The target was an Ltp family lipoprotein from Nocardioides, possibly a single domain of it.

Target sequence: MTASQENAIKSAESYLDMSGFSRQGLIDQLSSQYGDDYPRADAIFAVNHLDVDWNAEAVESAESYLDMSGFSRQGLIDQLSSQYGDQYTVAQATYAANKVGL

Starting nanobody binder, numbered sequentially along the chain: QVQLQESGGGLVQPGGSLRLSCAASGLTVRIKAMGWFRQAPGKEREFVAMIRRPPPGTDYADSVKGRFTISRDNGKNTVYLQMDSLKPEDTAVYYCAAALLASDDLTNLNNYQSWGQGTQVTVSS

Predicted structure:
Amino acid sequence: MTASQENAIKSAESYLDMSGFSRQGLIDQLSSQYGDDYPRADAIFAVNHLDVDWNAEAVESAESYLDMSGFSRQGLIDQLSSQYGDQYTVAQATYAANKVGL
Amino acid sequence: QVQLQESGGGLVQPGGSLRLSCAASGLTVRIKAMGWFRQAPGKEREFVAMIRRPPPGTDYADSVKGRFTISRDNGKNTVYLQMDSLKPEDTAVYYCAAALLASDDLTNLNNYQSWGQGTQVTVSS
């Protein structure tokens, strides 16, 4: 692994420890100039290397939202799957809504 | 929870410039967008500018387009409003705000969940 790839893995692990992330959201966080500004290929490498359970991440995100506010089932699914929200797949967002009892 | 603190307000002559800063702390990875709003005495709080993290984008009120620029640092916790060519009608308390939920209308103040205390900008000769 390159030093950039190793550092991107460490950054990804830190973000996952702080909050739930979708695959695309984590790639965007690592590769955005307003985030960590890793080359996008290194961000993708890091995220793929970690073999993340994205359903579990979606549940973590759902729990965080419910701690902040009430949501209808569809409202939570929309929040989790929107390109302006967390960017989970609809399947992952639906899994999370089911898991948290909505 | 997200806390916001504005700074950089002050007194400036017409045609002058100011740079406002907004430092975010707490669970800042949850921020979807940050915006600037302003409220002149006796007026409603109005949209000035916003910067969205995913996907990246900015928007401005028509009254400030071409004069104000919103930006954020690479550390991602501080947002700036560069205000150039200031006019007396720009006099207001400027508020920083954070949107923690996705929204398709980030010009609406009701879509921001965290707010700073405000910083006074006065444009006067």

All structures and binding effects here came from computation, not from measurement.

## Step 1: Thr58 to Pro

The binder's Thr58, in CDR2, had no steady contact with the target. With Pro there, predicted binding went down against the incumbent (the best design so far, here the starting one), which was kept. The variant could not be placed reliably, so contacts offered no explanation.

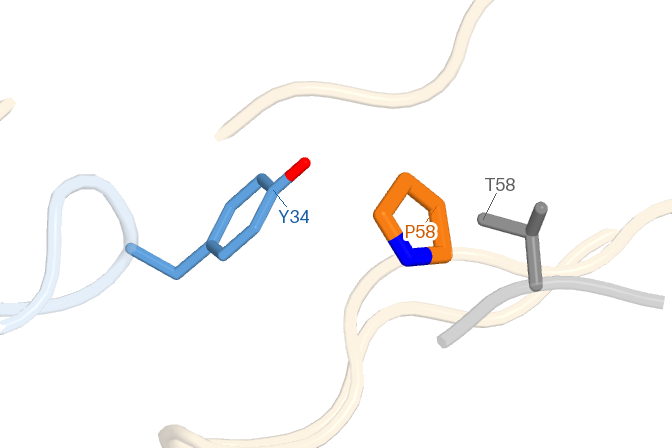
Thr58 to Pro near the target's Tyr34, with old side chains gray, new ones orange and target residues blue. In every panel, a dashed line is a polar contact in that particular model; a bond that most other predictions lack is treated as absent in the text.

## Step 2: Leu101 to Ser, Ala102 to Asn

In CDR3, Leu101 lay against the target's Tyr65, Phe71 and Gln79, while Ala102 touched Tyr84 and hydrogen-bonded through its backbone to Gln79. What followed from changing both was a large predicted impairment, and the pair was dropped. No dependable pose emerged. Polar side chains probably suited this aromatic patch poorly, though neither change was tested alone.

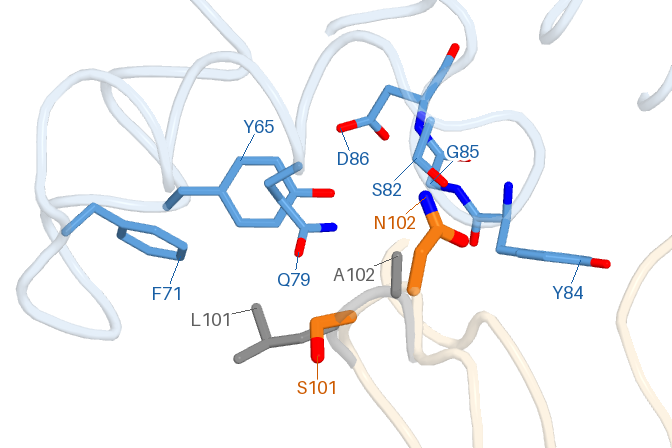
Leu101 to Ser and Ala102 to Asn, laid onto the earlier pose near the target's Tyr65, Phe71, Gln79 and Tyr84.

## Step 3: Arg53 to Leu, Pro54 to Thr

In CDR2, Arg53 hydrogen-bonded to the target's Gln29, and Pro54 only grazed Gln83, Tyr84, Gly85 and Gln87. The prediction was that the two changes strengthened binding, and the variant became the incumbent.

Leu53 met the target's Tyr34, and Thr54 rested on Tyr84 and Gln87. The pose shifted, with the binder's Val29 moving from the target's Tyr15 to Tyr65, and its Arg30 from Ser64 to Phe21. CDR2 may have fitted the exposed tyrosines better, but the credit could not be divided between the changes.

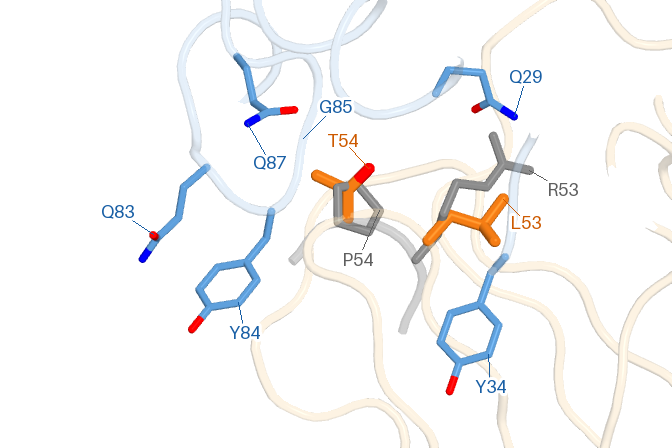
Arg53 to Leu and Pro54 to Thr, with the target's Gln29, Tyr34, Tyr84 and Gln87.

## Step 4: Thr58 to Pro

In the shifted pose, the binder's Thr58 touched the target's Tyr34. With Pro, predicted binding was about flat against the incumbent, so Thr stayed. Pro kept the Tyr34 contact, and gains and losses elsewhere may have cancelled. The cost seen in step 1 apparently depended on the surrounding design.

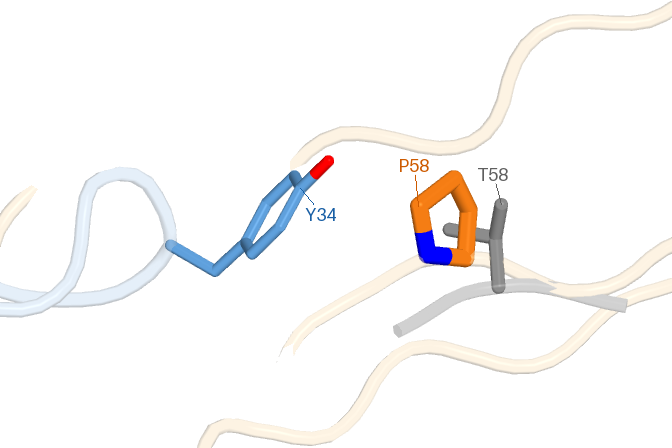
Thr58 to Pro beside the target's Tyr34.

## Step 5: Leu27 to Met, Ala102 to Pro

Leu27, in CDR1, just brushed the target's Met18, while Ala102 held its backbone hydrogen bond to Gln79 and its contact with Tyr84. The modelled effect on binding was a severe impairment, and both changes were discarded. The pose became uncertain. Proline has no backbone NH and restricts loop shape, so it could have disrupted the Gln79 bond, but Met27 may also have contributed.

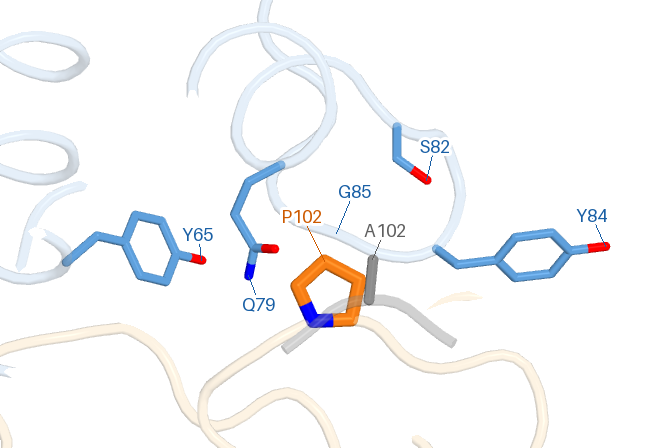
Ala102 to Pro near the target's Tyr65, Gln79 and Tyr84.

## Step 6: Arg30 to Tyr

Arg30, in CDR1, lay along the target's Phe21 and Gly25, hydrogen-bonding to Gln29 and the Gly25 backbone. Tyr was expected to weaken binding greatly and was not adopted. It turned to the target's Ser64 and Met68, while the binder's Thr28 and Val29 lost contact with Ser64 and Tyr65, respectively. A rigid ring probably could not replace arginine's flexible reach and positive charge on this acidic target.

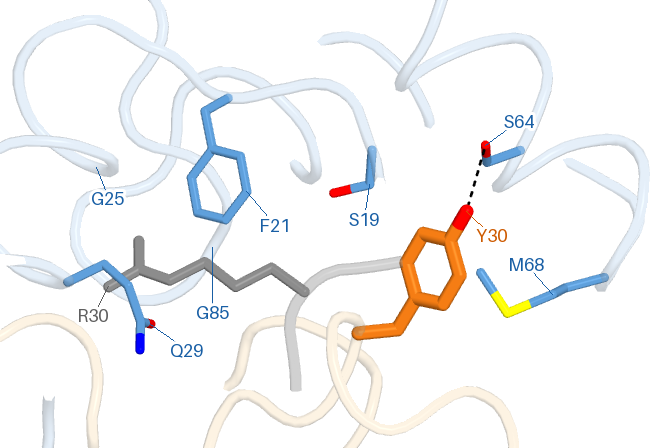
Arg30 to Tyr among the target's Phe21, Gly25, Gln29, Ser64 and Met68.

## Step 7: Lys32 to Ile

Lys32, in CDR1, formed a salt bridge with the target's Asp86, hydrogen-bonded to Tyr65 and touched Gly85. With Ile, computed binding fell below the incumbent's, and Lys was retained. Of those contacts only Gly85 remained. The likely cost was the amine, since a hydrocarbon side chain can make neither polar interaction.

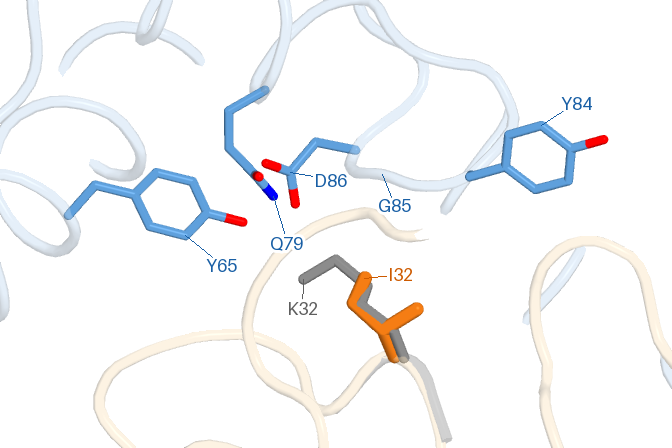
Lys32 to Ile near the target's Tyr65, Gly85 and Asp86.

## Step 8: Pro55 to Gly

Pro55, in CDR2, sat against the target's Tyr84. The change to Gly brought a predicted impairment and was set aside. Gly only skimmed the target's Tyr34, and the binder's Thr54 and Asp104 also left Tyr84. Removing the ring probably both took away a surface for the tyrosine and loosened the loop.

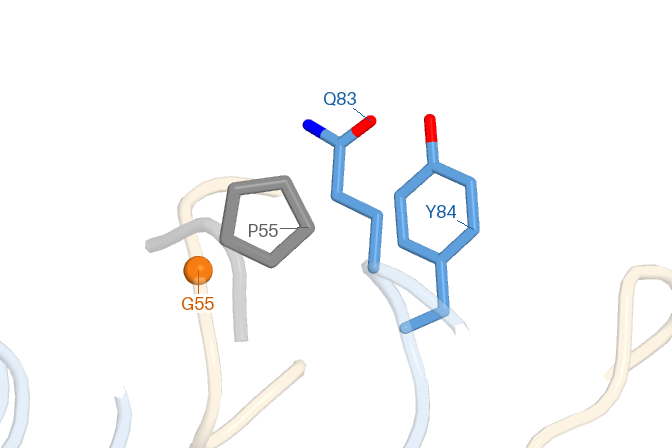
Pro55 to Gly near the target's Gln83 and Tyr84.

## Step 9: Arg52 to Tyr

Arg52, in CDR2, made only glancing contact with the target's Tyr34. Tyr was predicted to weaken binding, so the incumbent stood. The new ring was just as peripheral, but the binder's Thr54 and Asp104 lost the target's Tyr84. Arg52 may have been supporting the neighbouring loops.

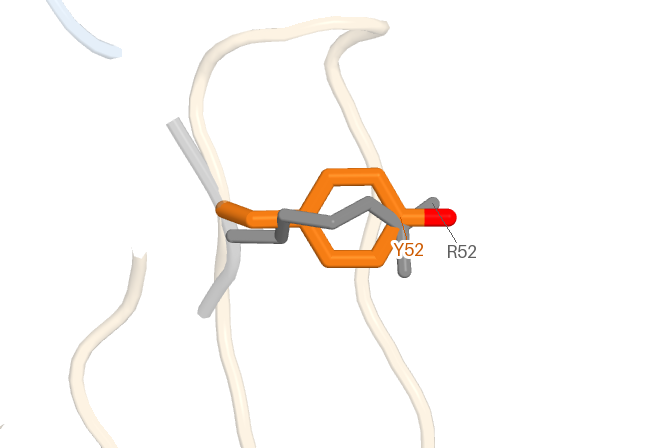
Arg52 to Tyr, with no target residue close enough to draw.

## Step 10: Ile51 to Leu

Ile51, in CDR2, leaned on the target's Tyr34. With Leu, predicted binding rose above the incumbent's, and the change was carried forward. The contacts were the same and did not explain the gain. Leucine branches farther from the backbone, which perhaps let it settle better against the ring.

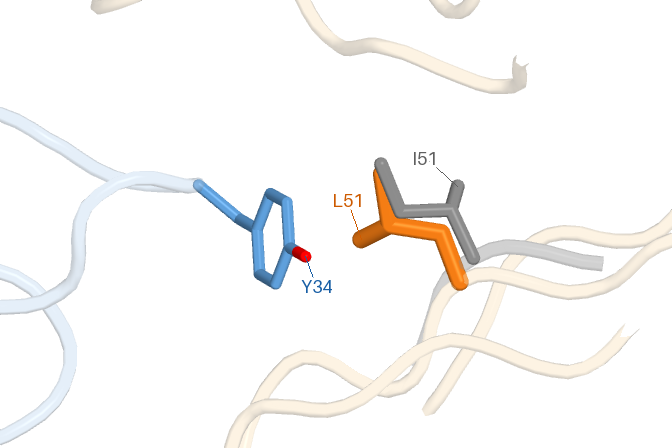
Ile51 to Leu beside the target's Tyr34.

## Step 11: Pro55 to Val

The binder's Pro55 still rested on the target's Tyr84. What followed from Val was a large impairment in modelled binding, and Pro stayed. Val kept that contact, and although the binder's Thr58 left the target's Tyr34, new contacts appeared elsewhere. Touching Tyr84 was evidently not enough, which suggested that proline's constraint on the backbone mattered.

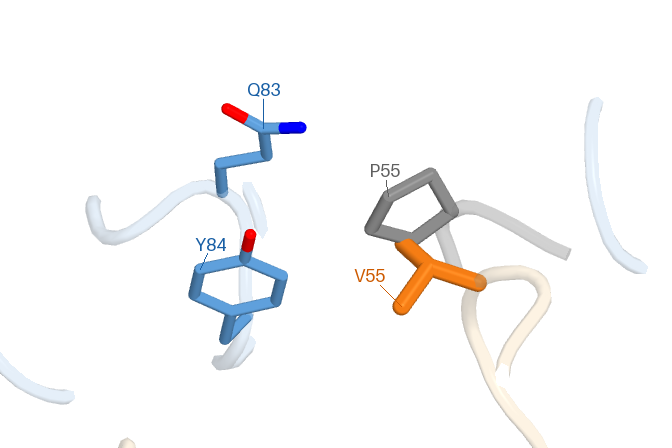
Pro55 to Val near the target's Gln83 and Tyr84.

## Step 12: Pro55 to Ile, Leu100 to Asp

Pro55 contacted the target's Tyr84, and Leu100, in CDR3, contacted Met68. Together the changes were expected to weaken binding sharply, and neither was kept. No reliable complex was obtained. Losing the proline could have sufficed, though a carboxylate beside a nonpolar methionine was also a plausible liability.

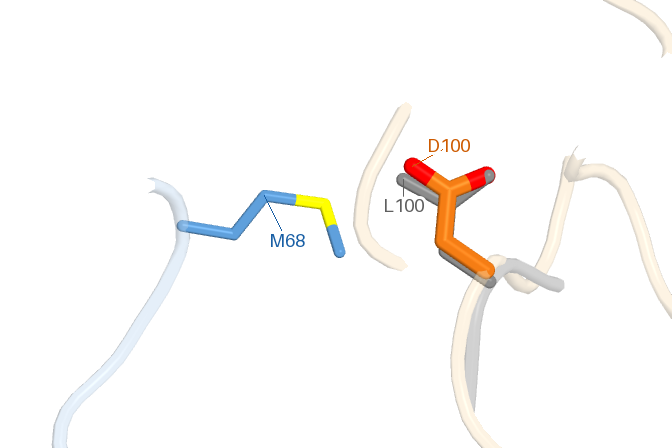
Leu100 to Asp beside the target's Met68.

## Step 13: Gln113 to Thr

Gln113, in CDR3, made no lasting contact with the target. With Thr, predicted binding went up, and this design became the incumbent. Thr made no steady contact either, and the binder's Arg30 lost its hydrogen bond to the target's Gln29. The contacts did not account for the gain, which may have come indirectly through the shape of CDR3.

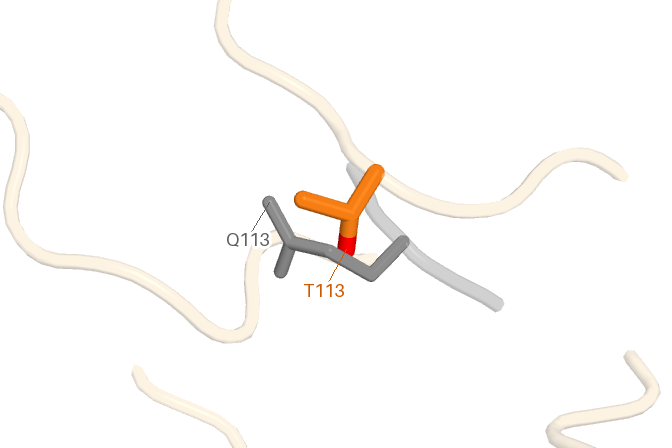
Gln113 to Thr, with no target residue near enough to draw.

## Step 14: Arg52 to Ser

In this incumbent, the binder's Arg52 lay against the target's Tyr84. The computed consequence of Ser was impaired binding, and Arg remained. Ser only grazed the target's Tyr34, while the binder's Thr54 lost Gln87 and its Pro56 lost Ser32. Serine was probably too short to reach Tyr84 or brace the loop.

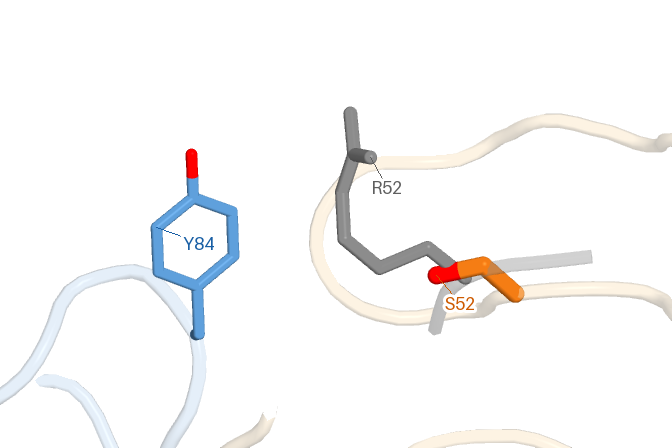
Arg52 to Ser near the target's Tyr84.

## Step 15: Leu51 to Ile

The binder's Leu51 touched the target's Tyr34. Returning to Ile was predicted to weaken binding greatly, so Leu was kept. Ile still met Tyr34, but the binder's Val29 moved off the target's Ser64, Tyr65 and Met68 toward Met18. The result agreed with step 10 and suggested that side-chain shape here influenced how CDR1 sat.

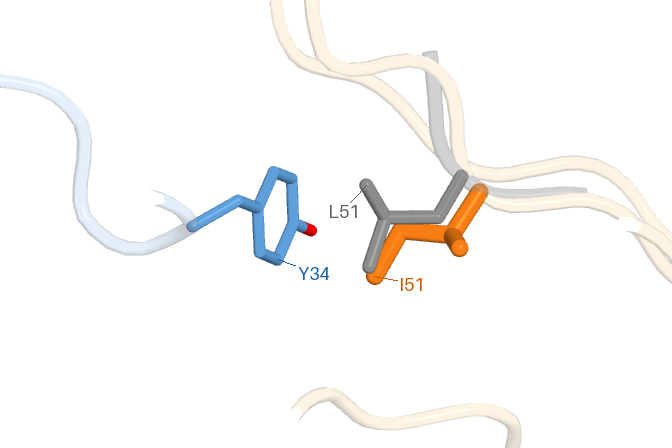
Leu51 to Ile beside the target's Tyr34.

## Step 16: Leu51 to Asp

This change again replaced the leucine resting on the target's Tyr34. With Asp, modelled binding fell far below the incumbent's, and the variant was discarded. It had no trustworthy pose. A short, charged side chain likely gave up the hydrophobic contact and was costly to bury.

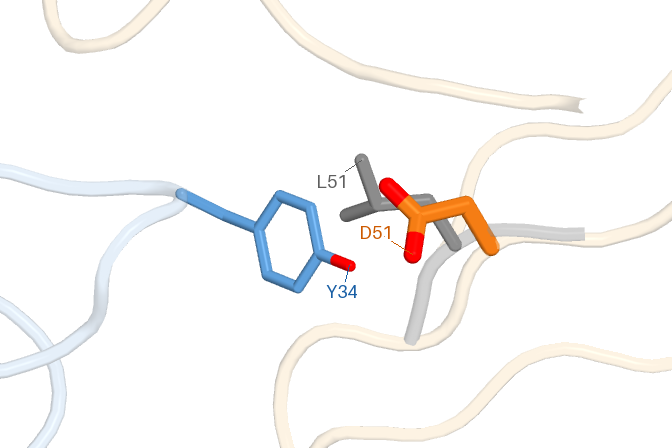
Leu51 to Asp beside the target's Tyr34.

## Step 17: Arg52 to Ser, Leu100 to Val

The binder's Arg52 and Leu100 touched the target's Tyr84 and Met68, respectively. The pair led to a predicted impairment and was not carried forward. Ser again lost Tyr84, while Val kept Met68 and added a backbone hydrogen bond to Tyr65. Ser alone had also fared worse, so Val did not rescue it, and its own effect remained unclear.

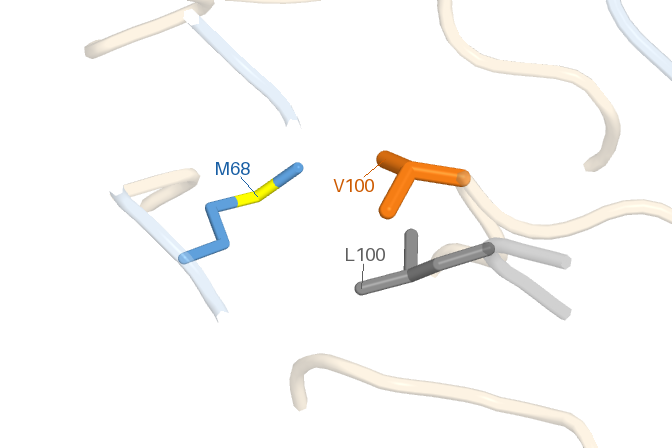
Leu100 to Val beside the target's Met68.

## Step 18: Arg52 to Tyr

Unlike in step 9, the binder's Arg52 now started out against the target's Tyr84. Tyr was expected to weaken binding severely, and the incumbent held. Tyr52 merely brushed the target's Tyr34, the binder's Asp104 again lost Tyr84, and its Pro56 lost Ser32. Since both a small and an aromatic replacement fell short, arginine's reach or charge probably mattered.

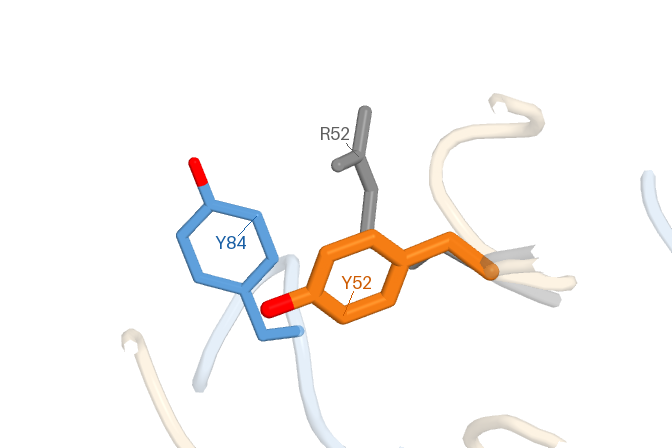
Arg52 to Tyr near the target's Tyr84.

## Step 19: Pro55 to Arg

The binder's Pro55 lay on the target's Tyr84. With Arg, predicted binding was far down against the incumbent, and Pro was retained. Arg kept Tyr84 and hydrogen-bonded to the Gln83 backbone, but the binder's Leu51, Thr54 and Pro56 lost the target's Tyr34, Gln87 and Ser32, respectively. As with the other replacements, the loop probably needed proline to hold its shape.

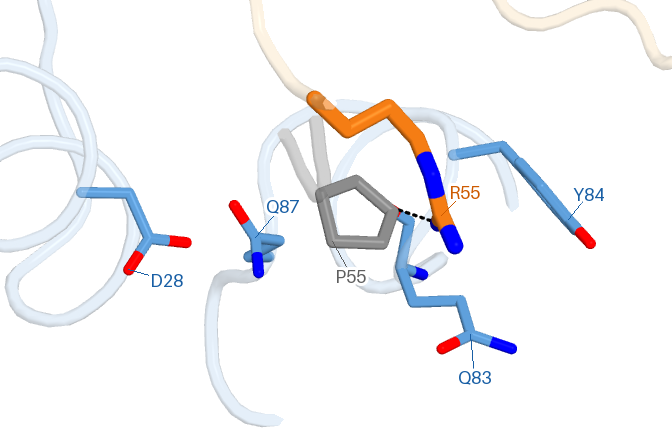
Pro55 to Arg near the target's Asp28, Gln83, Tyr84 and Gln87.

## The resulting design

The best design overall was the one from step 13, carrying Ile51 to Leu, Arg53 to Leu, Pro54 to Thr and Gln113 to Thr. Its predicted binding was far better than the starting design's, and its modelled interface was moderately confident.

Final sequence: QVQLQESGGGLVQPGGSLRLSCAASGLTVRIKAMGWFRQAPGKEREFVAMLRLTPPGTDYADSVKGRFTISRDNGKNTVYLQMDSLKPEDTAVYYCAAALLASDDLTNLNNYTSWGQGTQVTVSS

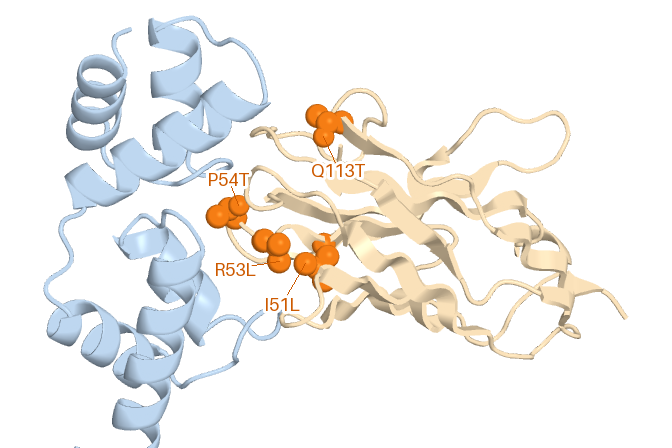
The whole final complex, with the target pale blue, the binder pale orange and side chains that differ from the start as orange spheres.

## What this target wants

The predictions favored a CDR2 fitted to the target's Tyr34 and Tyr84. The binder's Leu51 met Tyr34, supported by Pro56 and Thr58, while the long Arg52 and rigid Pro55 met Tyr84. Thr54 reached Gln87 and the Gly85 backbone, although it and Leu53 were favored only as a pair.

In CDR1, the predictions favored positive side chains at 30 and 32, both of which ended in salt bridges with the target's Asp86. The binder's nonpolar Val29 sat against Ser64, Tyr65 and Met68.

In CDR3, the modelled interface had Leu100 on the target's Met68, Leu101 on Tyr65, Phe71 and Gln79, and a small Ala102 whose backbone bonded to Gln79. These positions were changed only in pairs, so their individual needs were less certain. Thr113 was favored without any steady contact.

The predictions argued against Ile or Asp at binder position 51, replacing Arg52 or Pro55, and removing the charge at 30 or 32. More tentatively, they disfavored polar side chains at 100 to 102 and proline at 102. An added hydrogen bond did not make up for disturbing the loop around it.